The binder covers the N-terminal stretch of serine acetyltransferase: an opening loop with several hydrophobic side chains, then a short strand whose edge offers backbone hydrogen bonds. The structures and binding effects described here are all computed, and none has been measured.

Target sequence: MDIPTSTRIDGNPIVHHPVGLVISDNAHIENNVQLRQNTTIGVRRSGGPAPRLREGADIGANVVILGGVTVGERATIGAGSVVLIDIPPGAIAVGNPARIVRKDQ

Starting design, an 81-residue minibinder: SSDTYRLSRVTVRASQLSPEDLEKLRRNGKVELDESSREENAAVLRAAGVPPDNPDVKLKLLSQSGDRVTLLVAWRIDESQ

Here is the predicted structure of the unmutated complex.
């Protein structure tokens, strides 16, 4: 598990099976975010903006999240997804590229 | 035994760490705490939010500046918690 100095962590996120977990500089991981193996939270290019994962977001295994996107509170990212867009709170997103398949409500 | 951890990022004074564990952190970048080390580091673990009797605590040195060190603190939890 490789977490750079400038990665911001609020509260106590949870990591399951932290093998192959890569988190970039300037990423922001909030309380109770869940992360799983073989997942990348990164920038699209060196020096670019990094993702923000809001409180309680539930990230599946083998996920790639890139760029200055926000994964909303308690959103779910299906395993194997590539997230390149903002995901609303409570939504479920899957696929490569990920699409929102269910919104909260 | 699960392979699940809670994480905390804290900045503390180097003097709040046991001298032995600080030396290991500076030399190896990381340390796994034993029972006696937990007592010597109790204030740091409390600041990180580690439960008082947690048996599996790991520290990683992220940075240091002056008398301050920034640590990643990880402690094992049961997945049912």
């Amino acid at each position: 598990m490789d977490i750079p100095t400038s990665t911001r962590i609020d509260g106590n996120p949870i990591v399951h099976h932290p093998v192959g977990l890569v988190i970039s500089d300037n990423a922001h991981i909030e309380n109770n975010v869940q992360l799983r193996q073989n997942t990348t939270i990164g920038v699209r290019r060196s020096g670019g903006p990094a993702p923000r994962l809001r409180e309680g977001a539930d990230i599946g295994a083998n996920v790639v999240i890139l760029g200055g996107v926000t994964v909303g509170e308690r959103a779910t990212i299906g395993a194997g997804s590539v997230v390149l867009i903002d995901i609303p709170p409570g939504a479920i997103a899957v696929g490569n590229p990920a699409r929102i398949v269910r919104k909260d409500q | 035994s699960s392979d699940t951890y809670r994480l905390s990022r804290v900045t503390v004074r180097a003097s709040q760490l046991s001298p032995e564990d600080l030396e290991k952190l500076r030399r190896n970048g990381k340390v796994e705490l034993d029972e006696s080390s937990r007592e010597e580091n109790a204030a740091v673990l409390r600041a990180a939010g580690v439960p008082p009797d947690n048996p599996d605590v790991k520290l990683k040195l992220l940075s240091q500046s002056g008398d301050r060190v920034t640590l990643l603190v990880a402690w094992r939890i049961d997945e049912s918690q």

The binder's first strand runs along this edge, with its D3, Y5 and L7 pairing backbone to backbone with target H17, V15 and P13. Each variant is built on the best design so far and compared with it. Edits always refer to binder positions.

Where R6S+S8T is made, predicted affinity falls steeply. Binder R6 hydrogen-bonds to the target's N12 backbone and to N32, and packs against N12 and I14; serine only grazes that patch. T8 gains a bond to the backbone of target G11, which probably cannot make up for the arginine's lost reach.

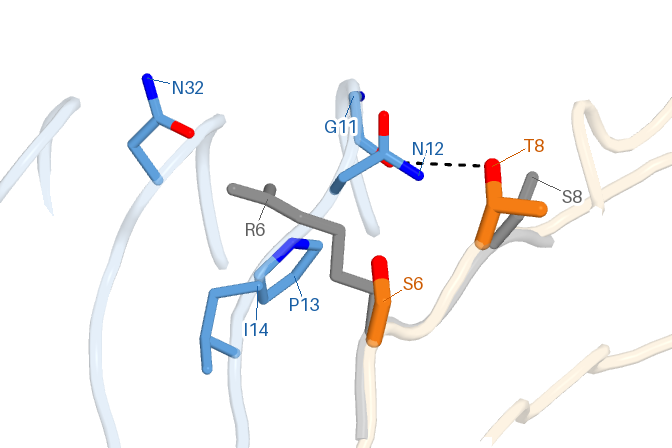
R6S+S8T near target N12, I14 and N32, with old side chains gray, new ones orange and target residues blue. Each close-up shows one of several predicted models, with close polar atoms joined by dashes; the discussion ignores those that don't recur across predictions.

The expected effect of R6M+L7V on affinity is strongly detrimental. Methionine keeps the packing on target N12 and I14, but cannot supply arginine's hydrogen bonds. Valine preserves the strand pairing, yet no longer reaches target M1 and V15. Either loss could contribute.

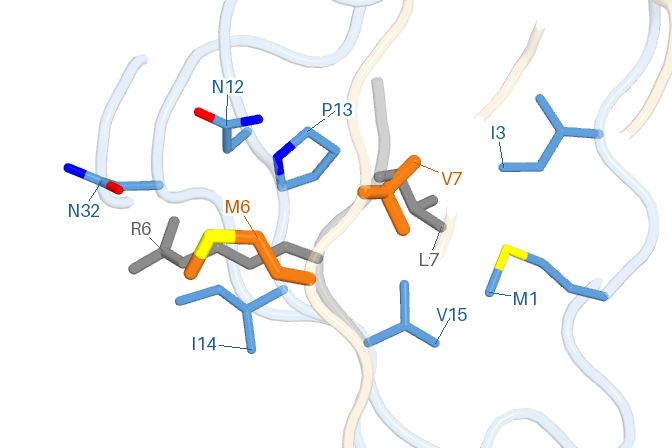
R6M+L7V near target M1, N12, V15 and N32.

Per the model, L7F+S8N+R9Q probably impairs recognition of the target severely. The edits replace a leucine lying on target M1, P13 and V15, a serine with little contact, and an arginine bonded to the backbone of target T5. No reliable pose emerges, so the contacts cannot show which edit matters.

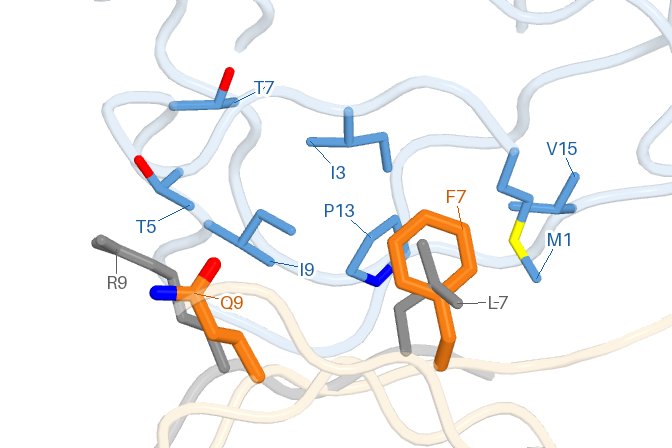
L7F and R9Q near target M1, T5, P13 and V15.

With A48L+W75S, the binder is predicted to be looser than the best design so far. Binder W75 rests on target N12, and neither new residue keeps steady contact. Binder R6 also loses its bonds to target N12 and N32, suggesting that the bulky tryptophan may help organize this corner.

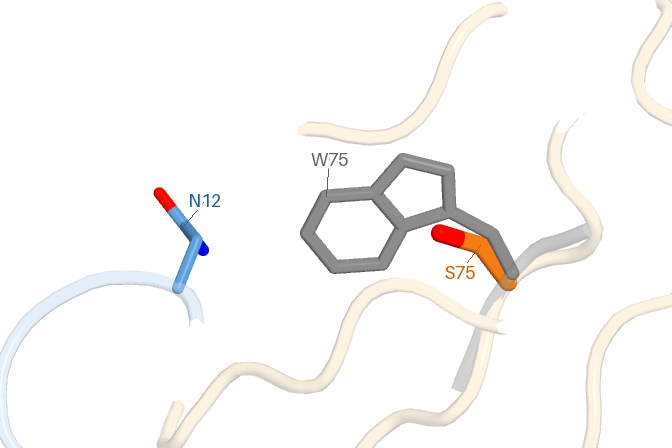
W75S beside target N12.

The binder bearing Y5V+S63Y is expected to stick less well. Valine keeps the backbone bond to target V15 but gives up the ring's packing on V15 and P18. Y63 gains contact with target T5, apparently too little to compensate.

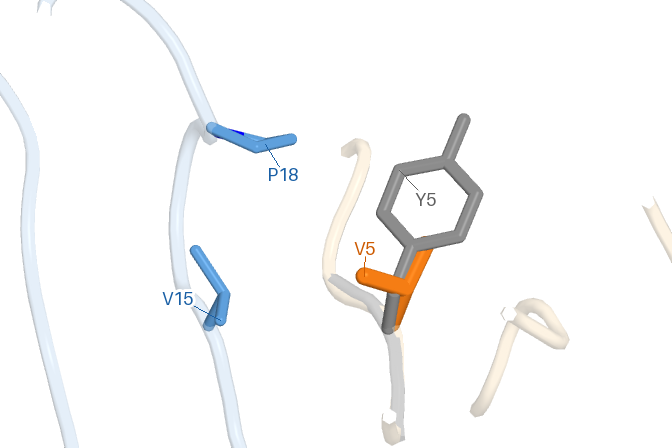
Y5V beside target V15 and P18.

Where D3M+T4L is made, computed affinity drops sharply. Binder D3 lies against target H17, while T4 hydrogen-bonds to target H16. The variant has no dependable pose; plausibly these histidines suit small polar neighbors better than larger, greasy ones.

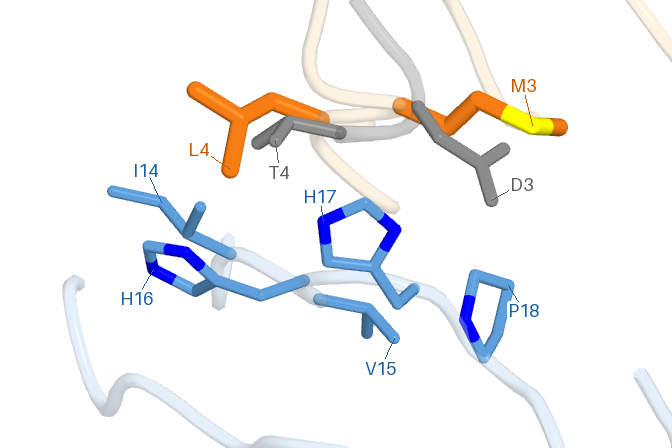
D3M+T4L near target H16 and H17.

The predicted effect of L7F+L72D on affinity is beneficial. Phenylalanine keeps leucine's packing on target M1, P13 and V15 and adds I3 and I9, likely filling this hydrophobic patch more fully. D72 largely withdraws from target I3, and binder R9 trades its bond to the target's T5 backbone for bonds to I3 and P4. Both edits carry forward. The earlier setback with L7F may therefore reflect S8N or R9Q.

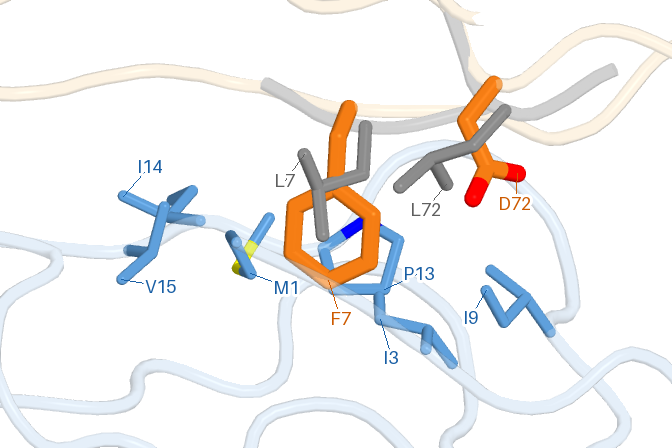
L7F+L72D near target M1, I3, I9, P13 and V15.

According to the model, R6Q+F7Y+L62I greatly weakens recognition, and the pose is uncertain. Glutamine is shorter than the arginine that links target N12 and N32, tyrosine brings a hydroxyl to the hydrophobic patch, and isoleucine reshapes a side chain touching target T5. Their effects cannot be separated.

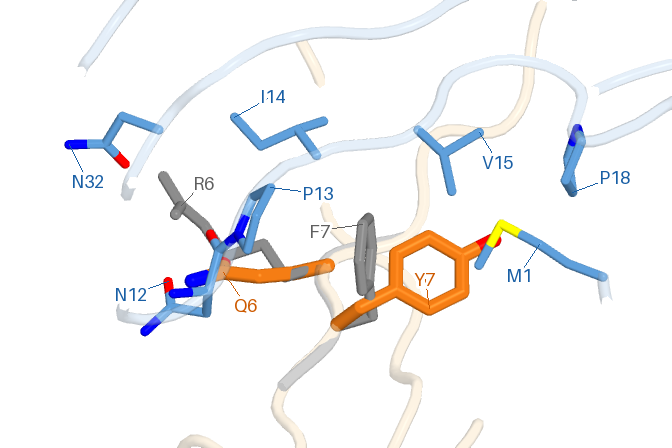
R6Q and F7Y, laid onto the earlier design's pose, near target M1, N12, P13 and N32.

R6I+W75H likely gives a much looser binder, with no trustworthy pose. Both original side chains press on target N12. Isoleucine cannot make the arginine's side-chain hydrogen bonds and histidine offers a smaller ring than tryptophan, so this corner may lose both bonding and cover.

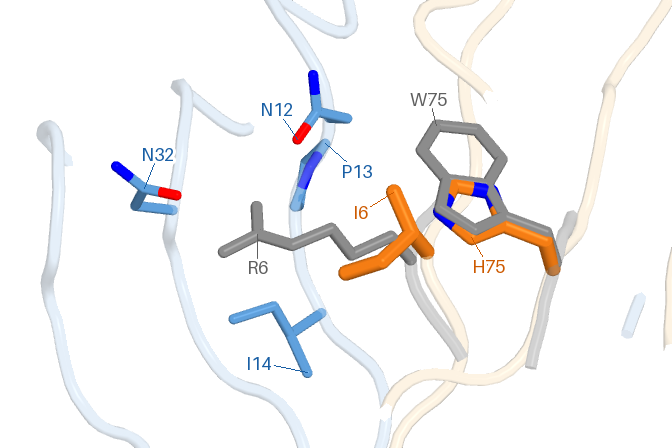
R6I+W75H, laid onto the earlier design's pose, near target N12, I14 and N32.

The binder carrying R9H+L62I is predicted to hold the target far less well. In the best design so far, R9 bonds to the backbone of target I3, P4 and T7, and L62 packs on target T5. The model cannot place the variant with confidence, but histidine seems too short to span that loop.

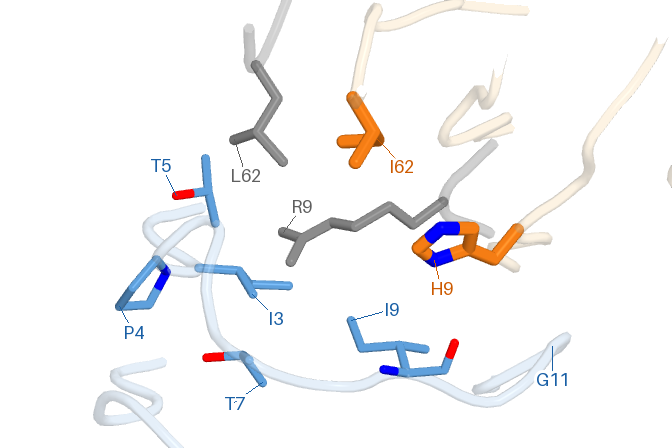
R9H+L62I near target I3, P4, T5 and T7.

With S1T+Y5F+L62K, predicted affinity climbs. K62 exchanges leucine's packing on target T5 for a salt bridge with target D2 and a bond to the I3 backbone. It takes that bridge over from binder K60, while binder R9 regains the backbone of target T5. F5 retains tyrosine's contacts with target V15 and P18, and T1 makes no lasting contact. The lysine is a plausible source of the gain, though it is not tested alone. All three edits are kept.

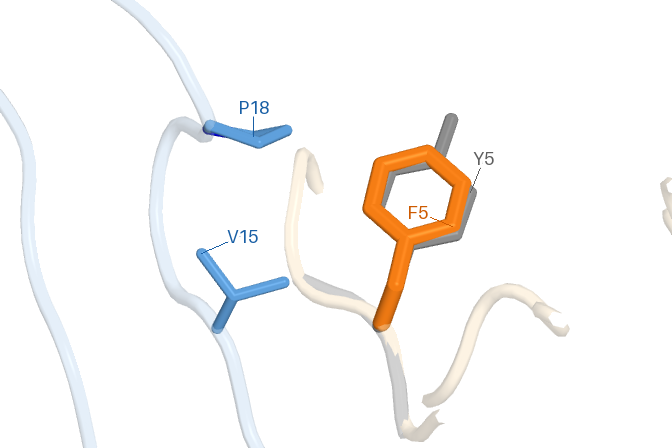
Y5F beside target V15 and P18.

R9L+K62G has a strongly detrimental computed effect on affinity. Leucine still packs on target I9 but loses all of arginine's bonds to the loop backbone, and glycine gives up the bridge to target D2. Binder D72 now sits close to that aspartate, probably adding repulsion.

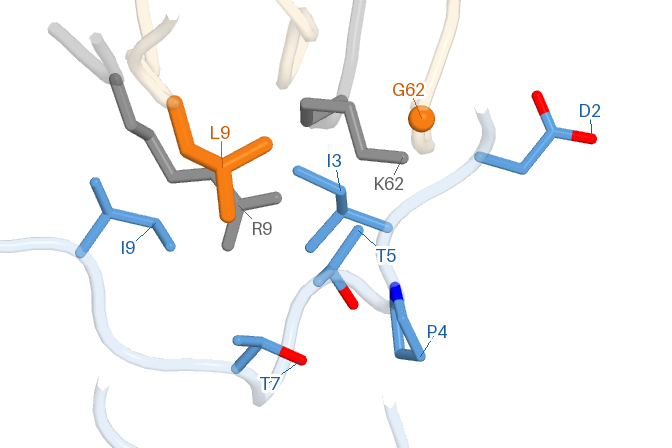
R9L+K62G near target D2, I3, P4, T5, T7 and I9.

In the model, T4W+K62E+E79F badly impairs recognition and leaves the pose unresolved. Tryptophan replaces the small hydroxyl-bearing partner of target H16, and glutamate reverses the charge facing target D2; either could be costly. Binder E79 has no stable target contact to lose.

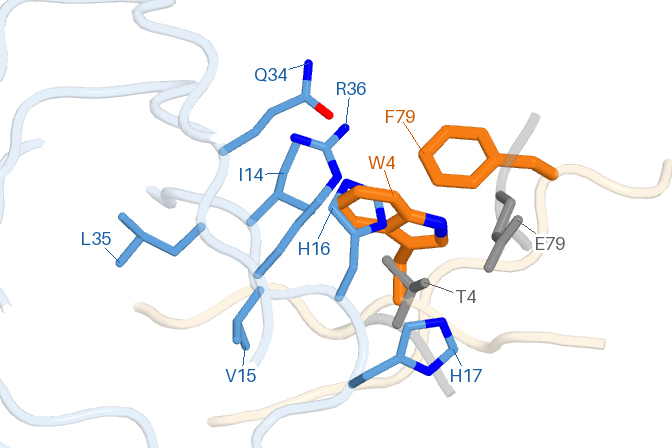
T4W and E79F, laid onto the earlier design's pose, near target H16, H17 and R36.

T4M+R9W is expected to leave the binder far looser, without a credible pose. Methionine lacks the hydroxyl that threonine offers target H16, and a rigid tryptophan is unlikely to reproduce arginine's fan of bonds to the target's opening loop.

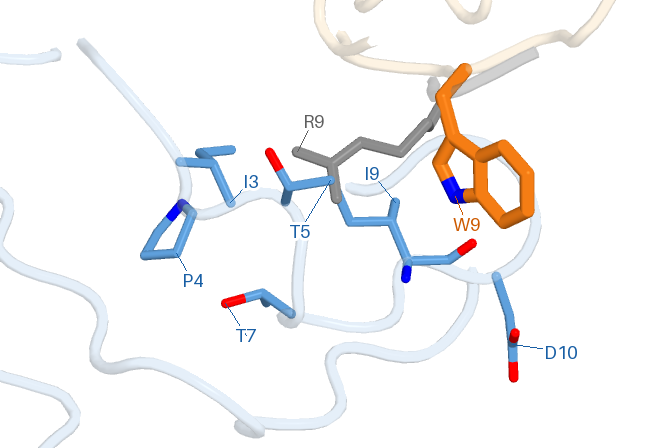
R9W, laid onto the earlier design's pose, near target I3, P4, T5, T7 and I9.

The binder bearing R9E+K62R+E79H sticks much worse in the prediction, and its placement is unclear. Glutamate cannot donate hydrogen bonds to the target's backbone carbonyls as R9 does. K62R keeps the positive charge near target D2 and position 79 has no steady contact beforehand, making R9E the likeliest cause.

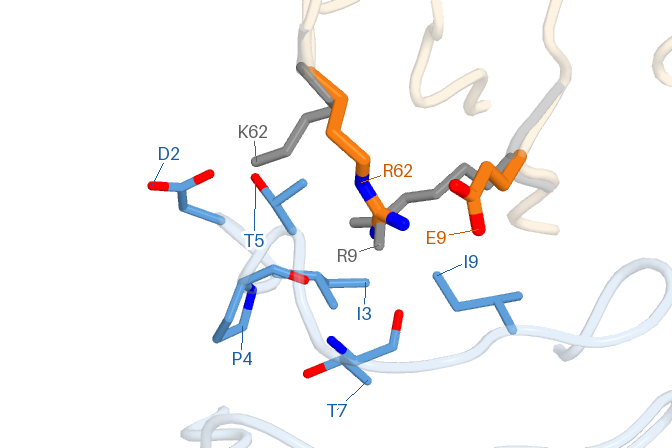
R9E and K62R, laid onto the earlier design's pose, near target D2, I3, P4, T5 and T7.

Where R6E+R9H is made, modelled affinity plunges and no convincing pose remains. Both arginines on the binder's first strand are gone, presumably along with their bonds to target N12, N32 and the opening loop.

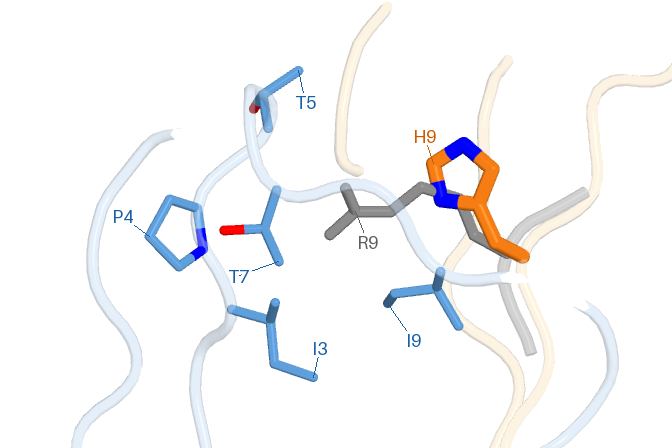
R9H, laid onto the earlier design's pose, near target I3, P4, T5, T7 and I9.

The best design overall carries S1T+Y5F+L7F+L62K+L72D. It is predicted to bind far better than the starting design, with a confidently modelled interface.

Final design: TSDTFRFSRVTVRASQLSPEDLEKLRRNGKVELDESSREENAAVLRAAGVPPDNPDVKLKLKSQSGDRVTLDVAWRIDESQ

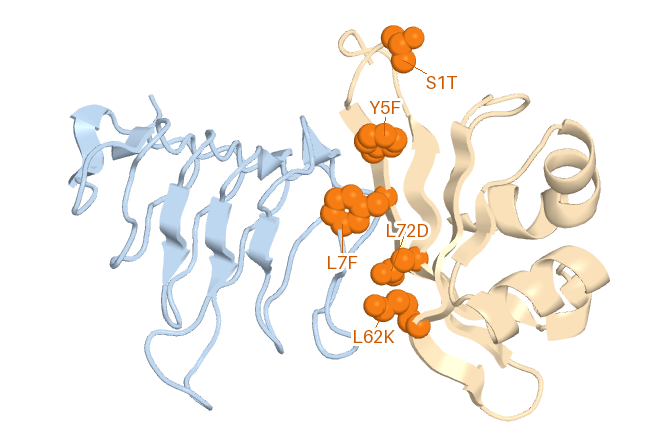
The whole final complex, with the target pale blue, the binder pale orange and side chains that differ from the start as orange spheres.

Against this target, the predictions favor a binder strand that pairs with the backbone of target P13, V15 and H17 and bears two arginines. Binder R6 ties target N12 to N32, and binder R9 grips the backbone of target I3, P4, T5 and T7. Between them, the model prefers phenylalanine at position 7, against target M1, I3, I9, P13 and V15.

The favored supporting residues are small and polar at binder positions 3 and 4 beside the target's histidines, aromatic at 5 over target P18, lysine at 62 facing target D2, and tryptophan at 75 on target N12.

The predictions argue against replacing either arginine, putting large hydrophobic residues at position 4, shrinking positions 5, 7 or 75, or removing the positive charge at 62. Every variant combines several edits, so these preferences are inferences, best supported at positions 6 and 9, where many different replacements all accompany large predicted losses.